The target is the ATPase component of an ABC-type branched-chain amino acid transport system from Alistipes. The site considered here combines loops, a short strand and parts of several helices, and the binder is a nanobody of 125 residues. All structures and binding outcomes below are computed, not measured.

Target sequence: MPPAEKHILEIDSAELAFGERRILSGVYLLVETGGVTAVLGRNGCGKSCLMKILSGSLKAGFCSMRIDGKWHRRFTEKEIRYLPQHPFIPGWLRLERALGDFGLQREDLERWFPEFISLRGTRIGELSGGEQRILECFIILRSPARFILLDEPFSQIAPLHVATLQTLIRQEKATKGILLTDHMYRHVTGIADRLYVMADGQAYPCENDEDLVRRGYLNHL

Starting nanobody: QVQLQESGGGLVQPGGSLRLSCAASIFIFHTYMMSWVRQAPGEGREWVSYINYNGDRTYYADSVKGRFTIARDNVKNTLYLLMDSLKSDDTAVYYCARVAGGSGDTYKEENYDVWGQGTQVTVSS

Here is the predicted structure of the unmutated complex.
């Protein structure tokens, strides 16, 4: 197995306010290739705003976004692929066509999620919300980009499939850096190599479970 | 807040060519498939073309196939429509549109969640 080339994505000094409501106050985090960085926080704490700033869909008041120390105003699809919270694959496409348009094979999806064997020929719009989410997560995770950004990837997904996605994430980090957001500690505890908790408009490095209590994310262990 | 802005329309003679551009902002352009949709005077909206996220798959309505070319530049966040061999029937306002996820038919307006303001193309002798 060839060694993965090391690359680092950083967002630094990110500031965001809507009127008098301050959402982000000097946020810093980093994502390394070969690793999974997770951002935990309660709903409404700014996780999605941070992802939108990184993805270029929201302009920060201030920020420095860098890959390997080089400033970027925005990213190409070879640098970053982003999984949005809302569906992005057209519903009129048949499943096999959608996979092919993203350079993937039906058999690879079916190996990870065998229930898709019975869904051959189905249009995306006929899939359940959970099935669409699994497909979108799969497509983004299998992308050849250097960094993958996953905004709440486990939403709408049954617990059995969350475990499968966690396994896929662990495999894909071998060749790329993965950033994901979630509000549930249990989703990330087995996959995150680096953990931040968002609170008070900042992202705090979290080295242990006591940090989660200290920052108000958990009431107790 | 303007997320898609078309340009490059104008008056052209039959048989002529135009290149439309659509600048995207505020969203990650390369996440989405993109379309051109047009509306002739007194008509409903008609799908013209769409392109997948990285540009390696393109699709065209029968009425424009062979004459129009859709392209995208994901570095510049720009969608293009190169129109050749223009006919009077091509006279319309041309809209750049982002394809919504999970929705049904390509031809329905509800299947696009972000629209530009449009650029007028007029083909007359």

Residues are numbered sequentially along each chain, not by an antibody scheme. Mutations are always in the binder, and each variant is compared with the current lead, initially the starting design.

The starting design has no reliable pose, so its CDR1 residue His30 has no assignable contacts. Does H30R make the binder stick better? No, predicted binding gets worse. The longer, positively charged side chain leaves the pose just as unresolved, so contacts cannot explain the decline.

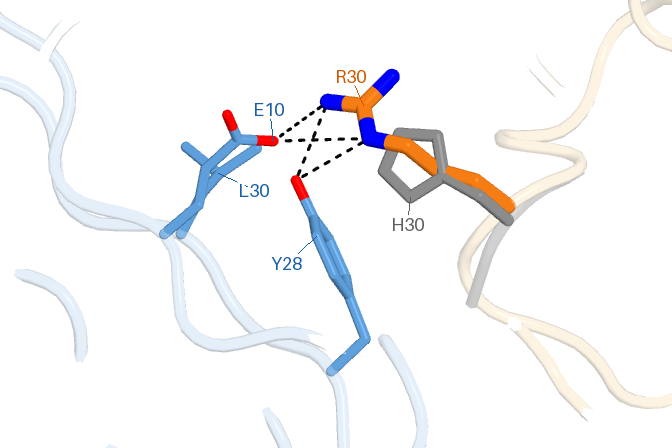
H30R near target Glu10, Tyr28 and Leu30, with the old binder laid onto the new pose, the old side chain gray, the new one orange and target residues blue. The close-ups each come from a single predicted structure, whose polar contacts are dashed; the text goes by what most predictions agree on, which may be fewer bonds.

Gly101, in CDR3, likewise has no known partner. Should G101L go into affinity maturation? No; it is predicted to undermine binding. The pose stays uncertain, though leucine may restrict a loop shape that glycine allows. The starting design remains the current lead.

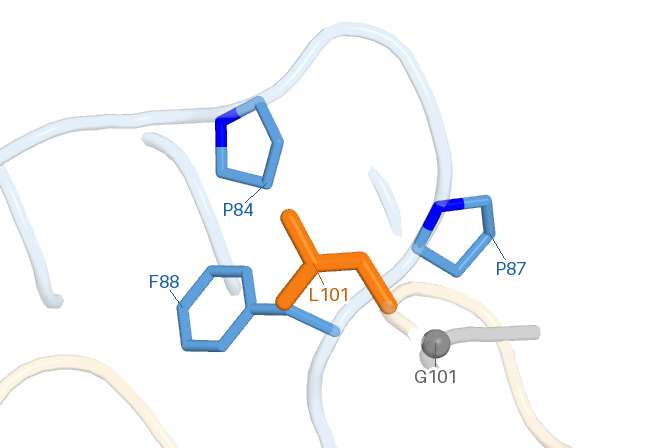
G101L near target Pro84, Pro87 and Phe88, with the old binder laid onto the new pose.

Neither Ile28 in CDR1 nor Gly104 in CDR3 can yet be placed against the target. Can I28V+G104R be regarded as beneficial? Yes, predicted binding improves, and this variant becomes the current lead. A defined pose emerges, with Val28 resting on target Ser55 and Tyr82, and Arg104 hydrogen-bonding to the backbone of target Gly125. The smaller valine may fit better, or the arginine may steady CDR3, but neither mutation can be credited alone.

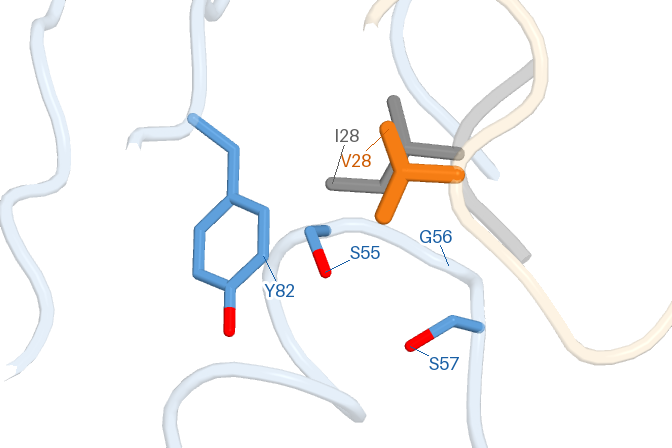
I28V beside target Ser55, Gly56, Ser57 and Tyr82.

In the current lead, His30 lies against target Thr76 and Glu77, and CDR2's Tyr53 against target Arg81 and Phe102. Does H30Y+Y53L tighten the binder's hold? No, modelled binding is worse. The variant has no dependable pose. Added bulk at 30 or the loss of a ring at 53 could be responsible.

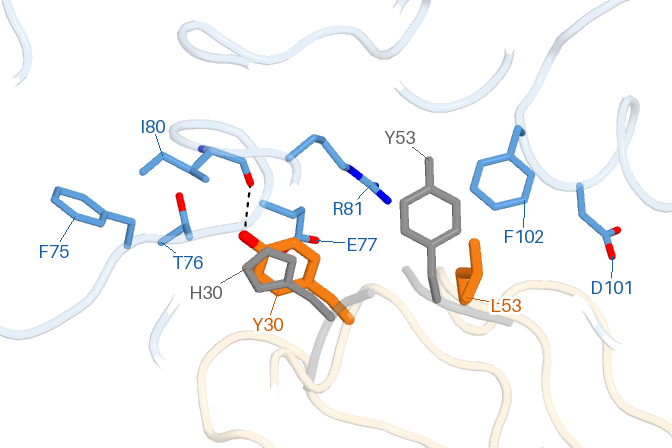
H30Y+Y53L with target Thr76, Glu77, Arg81 and Phe102.

Tyr32 in CDR1 touches target Phe88, while binder Gly101 shares a backbone hydrogen bond with target Pro87. Should Y32M+G101K be taken forward? No; it is expected to undermine binding severely. The binder can no longer be placed reliably. Methionine gives up an aromatic pairing and lysine may crowd a close backbone approach, but their effects cannot be separated.

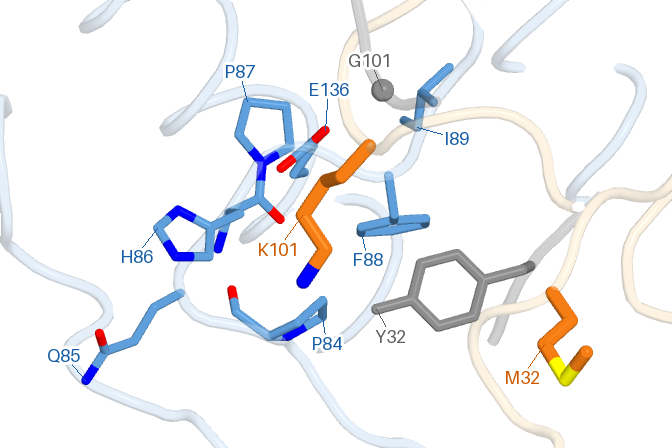
Y32M+G101K laid onto the earlier design's pose, near target Pro87, Phe88 and Ile89.

Can G101E alone, at that same backbone contact with target Pro87, be considered beneficial? No, it is highly detrimental in the prediction, and the pose becomes uncertain. Hydrophobic, positive and negative replacements have all appeared in poorer variants, although lysine came with a second mutation. This suggests that glycine's small size or backbone freedom matters more than charge.

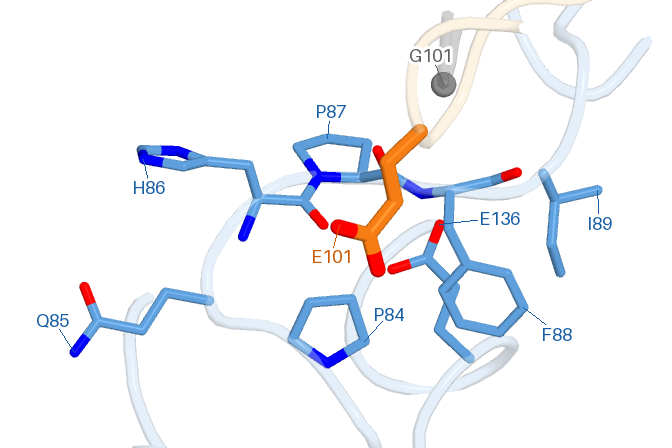
G101E laid onto the earlier design's pose, near target Pro87, Phe88 and Glu136.

Asp105 in CDR3 only grazes target Trp92. Does the charge reversal D105R make the binder stick better? No, predicted binding stays roughly where it was. Arg105 finds no consistent partner. Binder Asn111 gains contact with Trp92, while binder Ser103 loses its packing there and its backbone bonds to target Gly91 and Trp92. These shifts may offset each other, and Asp105 is kept.

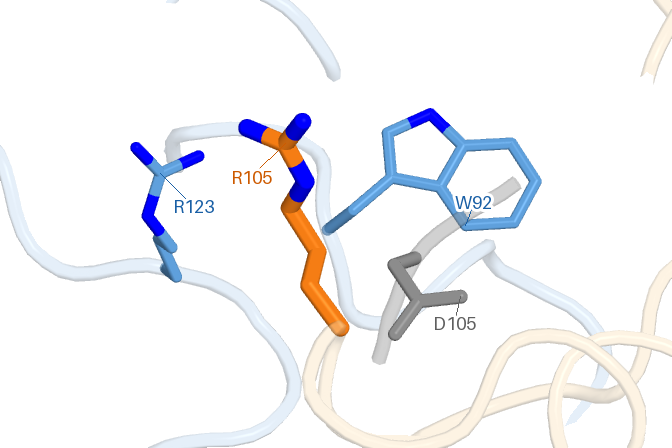
D105R with target Trp92 and Arg123.

Binder Val28 sits against target Ser55 and Tyr82. Should V28T go into affinity maturation? It is optional; computed binding seems unaffected. Thr28 keeps that packing and adds hydrogen bonds with target Ser55 and Ser57, while binder Met33 gains contact with target Asp101. The new bonds may only repay the cost of taking a hydroxyl out of water. The current lead retains valine.

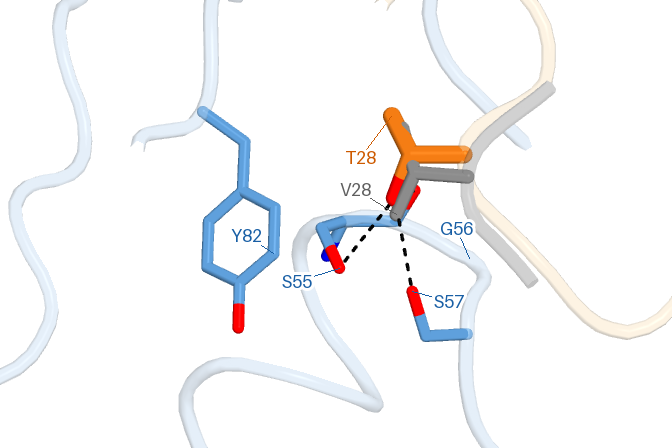
V28T beside target Ser55, Ser57 and Tyr82.

In CDR3, Ser103 touches target Trp92 and pairs its backbone with those of Gly91 and Trp92, while binder Arg104 bonds to the backbone of target Gly125. Can S103D+R104Y be regarded as helpful for engagement? No, it is predicted to be detrimental. No trustworthy pose remains. A carboxylate may sit poorly so close to the target loop, though the tyrosine could also contribute.

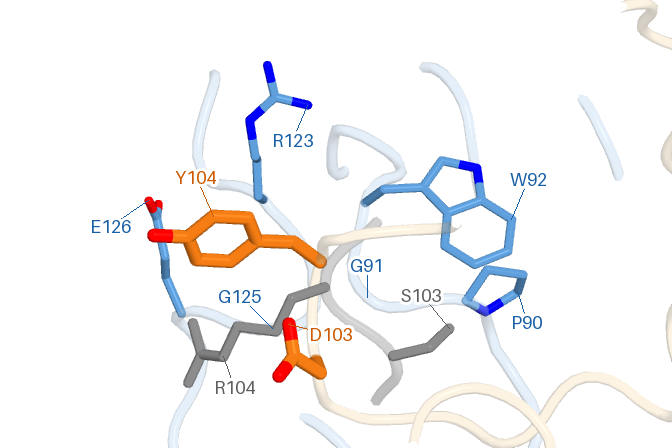
S103D+R104Y with target Gly91, Trp92 and Gly125.

Does S103L, changing only that serine beside target Gly91 and Trp92, strengthen the interaction? No, it makes predicted binding far worse. The model does not settle on a placement. Leucine might seem a natural partner for tryptophan, but where two backbones run this close there is probably room only for a small side chain.

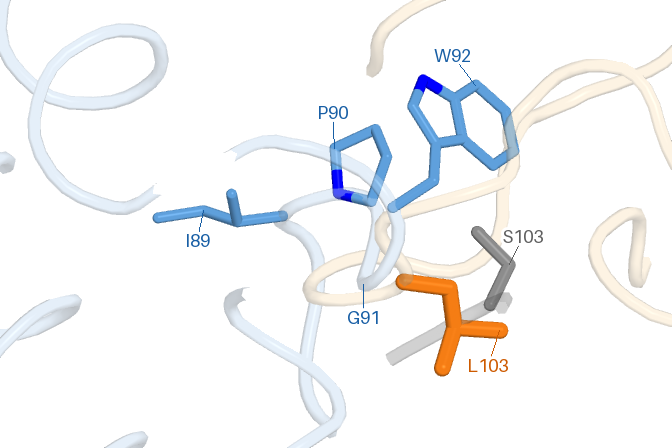
S103L laid onto the earlier design's pose, near target Pro90, Gly91 and Trp92.

Binder Arg104 reaches the backbone of target Gly125. Does R104H belong in the maturation round? It is optional, with little change in expected binding, and is not carried forward. His104 preserves the hydrogen bond and also leans on Gly125, while binder Asn111 replaces Ser103 in packing against target Trp92. Arginine's length and full positive charge appear dispensable.

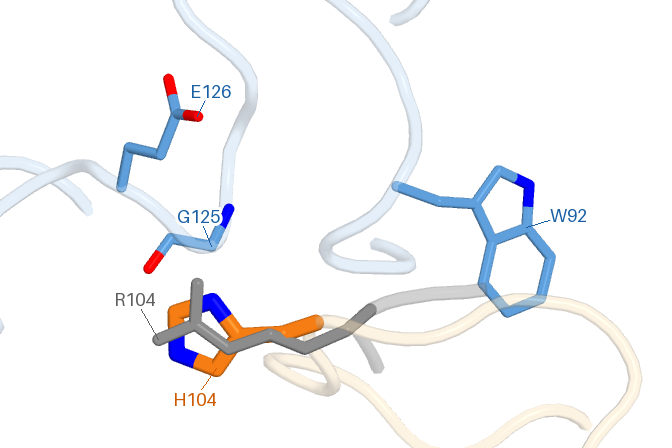
R104H with target Trp92, Gly125 and Glu126.

Met33 in CDR1 meets a hydrophobic patch of target Pro90, Leu93 and Phe102. Can M33I be counted as beneficial? No, it is inconsequential for modelled binding. The shorter, branched isoleucine touches only Pro90, which suggests that the other contacts add little. Methionine stays.

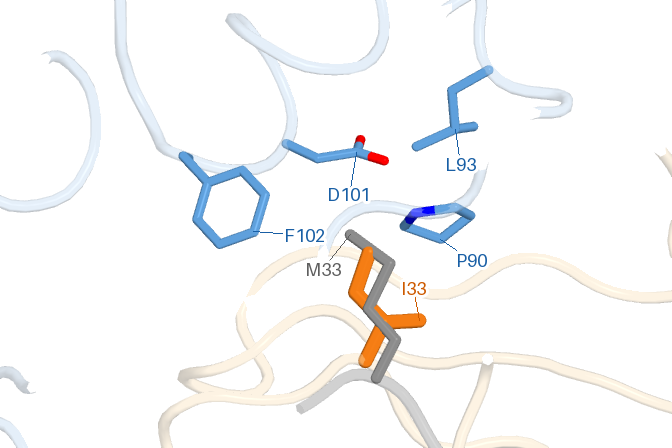
M33I with target Pro90, Leu93 and Phe102.

Binder Tyr53 lies against target Arg81 and Phe102. Does Y53L by itself make the binder stick better? No, predicted binding worsens, and the pose is again unresolved. Leucine is hydrophobic but probably cannot replace tyrosine's flat ring or its hydroxyl. This mutation could account for the decline with H30Y+Y53L, leaving the effect of H30Y unknown.

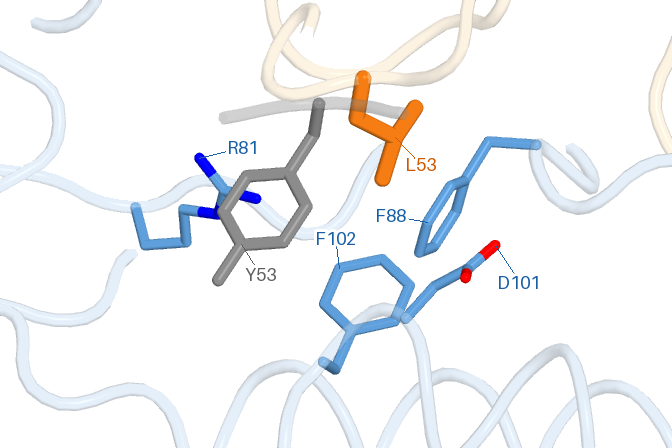
Y53L with target Arg81, Asp101 and Phe102.

Thr31 in CDR1 hydrogen-bonds to the backbone of target Tyr82 and nestles against target Pro84 and Phe88. Should T31W go into affinity maturation? No; it is predicted to weaken binding greatly. No reliable arrangement is found. The large indole probably cannot fit this space while preserving the bond to the backbone.

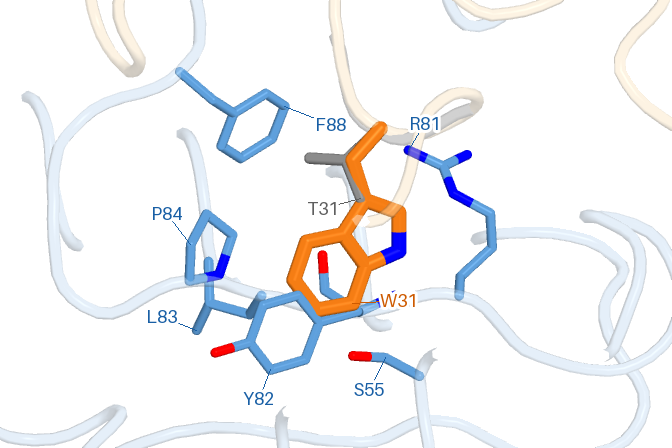
T31W laid onto the earlier design's pose, near target Tyr82, Pro84 and Phe88.

Can T31N, replacing the same threonine beside target Tyr82, Pro84 and Phe88, be regarded as beneficial? Yes, the predicted benefit is large, and this variant becomes the current lead. Asn31 keeps the Tyr82 backbone bond and the Phe88 contact but leaves Pro84.

Elsewhere, binder Tyr53 shifts from target Arg81 to Asp101, binder Met33 leaves target Phe102, and binder Asn52 loses its bond to the Asp101 backbone. Like charges also draw close, binder Asp56 to target Asp101 and binder Arg57 to target Arg97. A compact amide may bond with better geometry, but the contacts do not explain so large a gain.

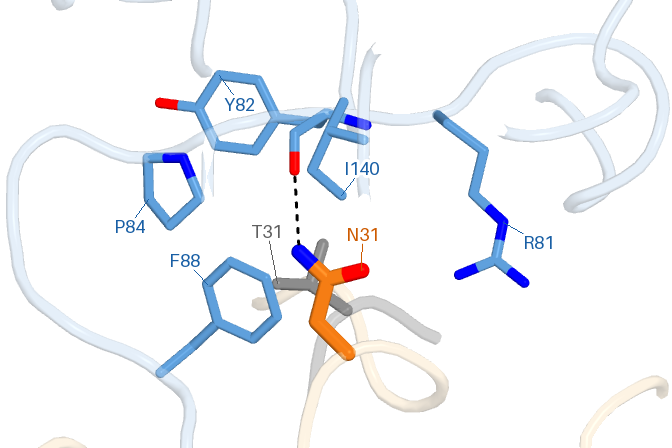
T31N with target Arg81, Tyr82, Pro84 and Phe88.

Thr106 in CDR3 rests on target Trp92. Does T106Y make the binder stick better? Yes, it greatly improves predicted binding and joins the current lead. Tyr106 has the same partner, so the likely gain lies in the quality of the contact: an aromatic ring can cover more of an indole than threonine can.

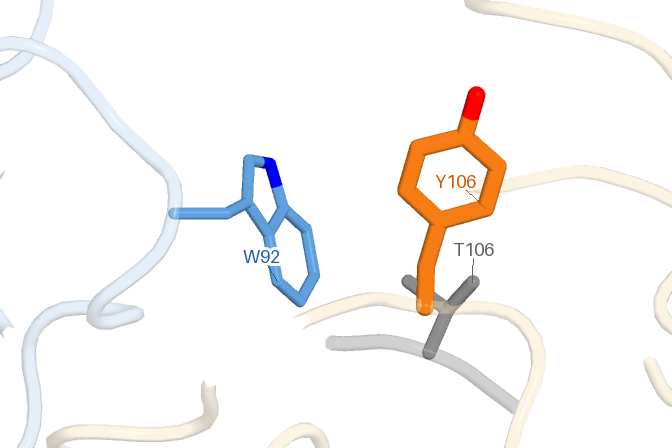
T106Y beside target Trp92.

The best design overall is I28V+T31N+G104R+T106Y, which has a confidently modelled interface and far better predicted binding than the start.

Its sequence: QVQLQESGGGLVQPGGSLRLSCAASIFVFHNYMMSWVRQAPGEGREWVSYINYNGDRTYYADSVKGRFTIARDNVKNTLYLLMDSLKSDDTAVYYCARVAGGSRDYYKEENYDVWGQGTQVTVSS

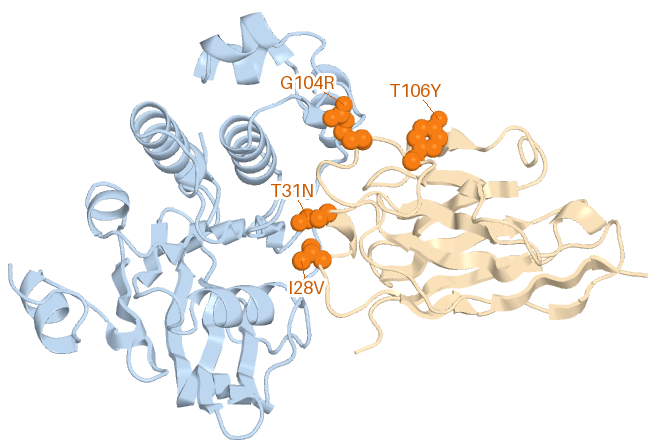
The whole final complex, with the target pale blue, the binder pale orange and side chains that differ from the start as orange spheres.

The predictions favor a binder that follows the target's loop from Phe88 to Trp92 closely. In CDR3, this means glycine at 101 and small residues after it, with the Gly102 backbone bonding to target Ile89 and the Ser103 backbone to target Gly91 and Trp92. Aromatic bulk is favored at 106, where tyrosine joins binder Tyr50 and Val99 around Trp92.

In CDR1, position 31 favors a compact hydrogen-bonding side chain for the target's Tyr82 backbone, with asparagine the best of those tried. Binder Tyr32 covers target Phe88, while valine or threonine serves at 28 and methionine or isoleucine at 33. In CDR2, tyrosine is preferred at 53, against target Asp101 and Phe102, and binder Asn52 and Arg57 engage Asp101 through a hydrogen bond and a salt bridge. Positions 104 and 105 look more permissive, and neither makes a steady contact in the final model.

The predictions argue against replacing Gly101, putting bulky side chains at 31 or 103, or trading the ring at 53 for leucine. They favor close fit at existing contacts over simply adding hydrogen bonds.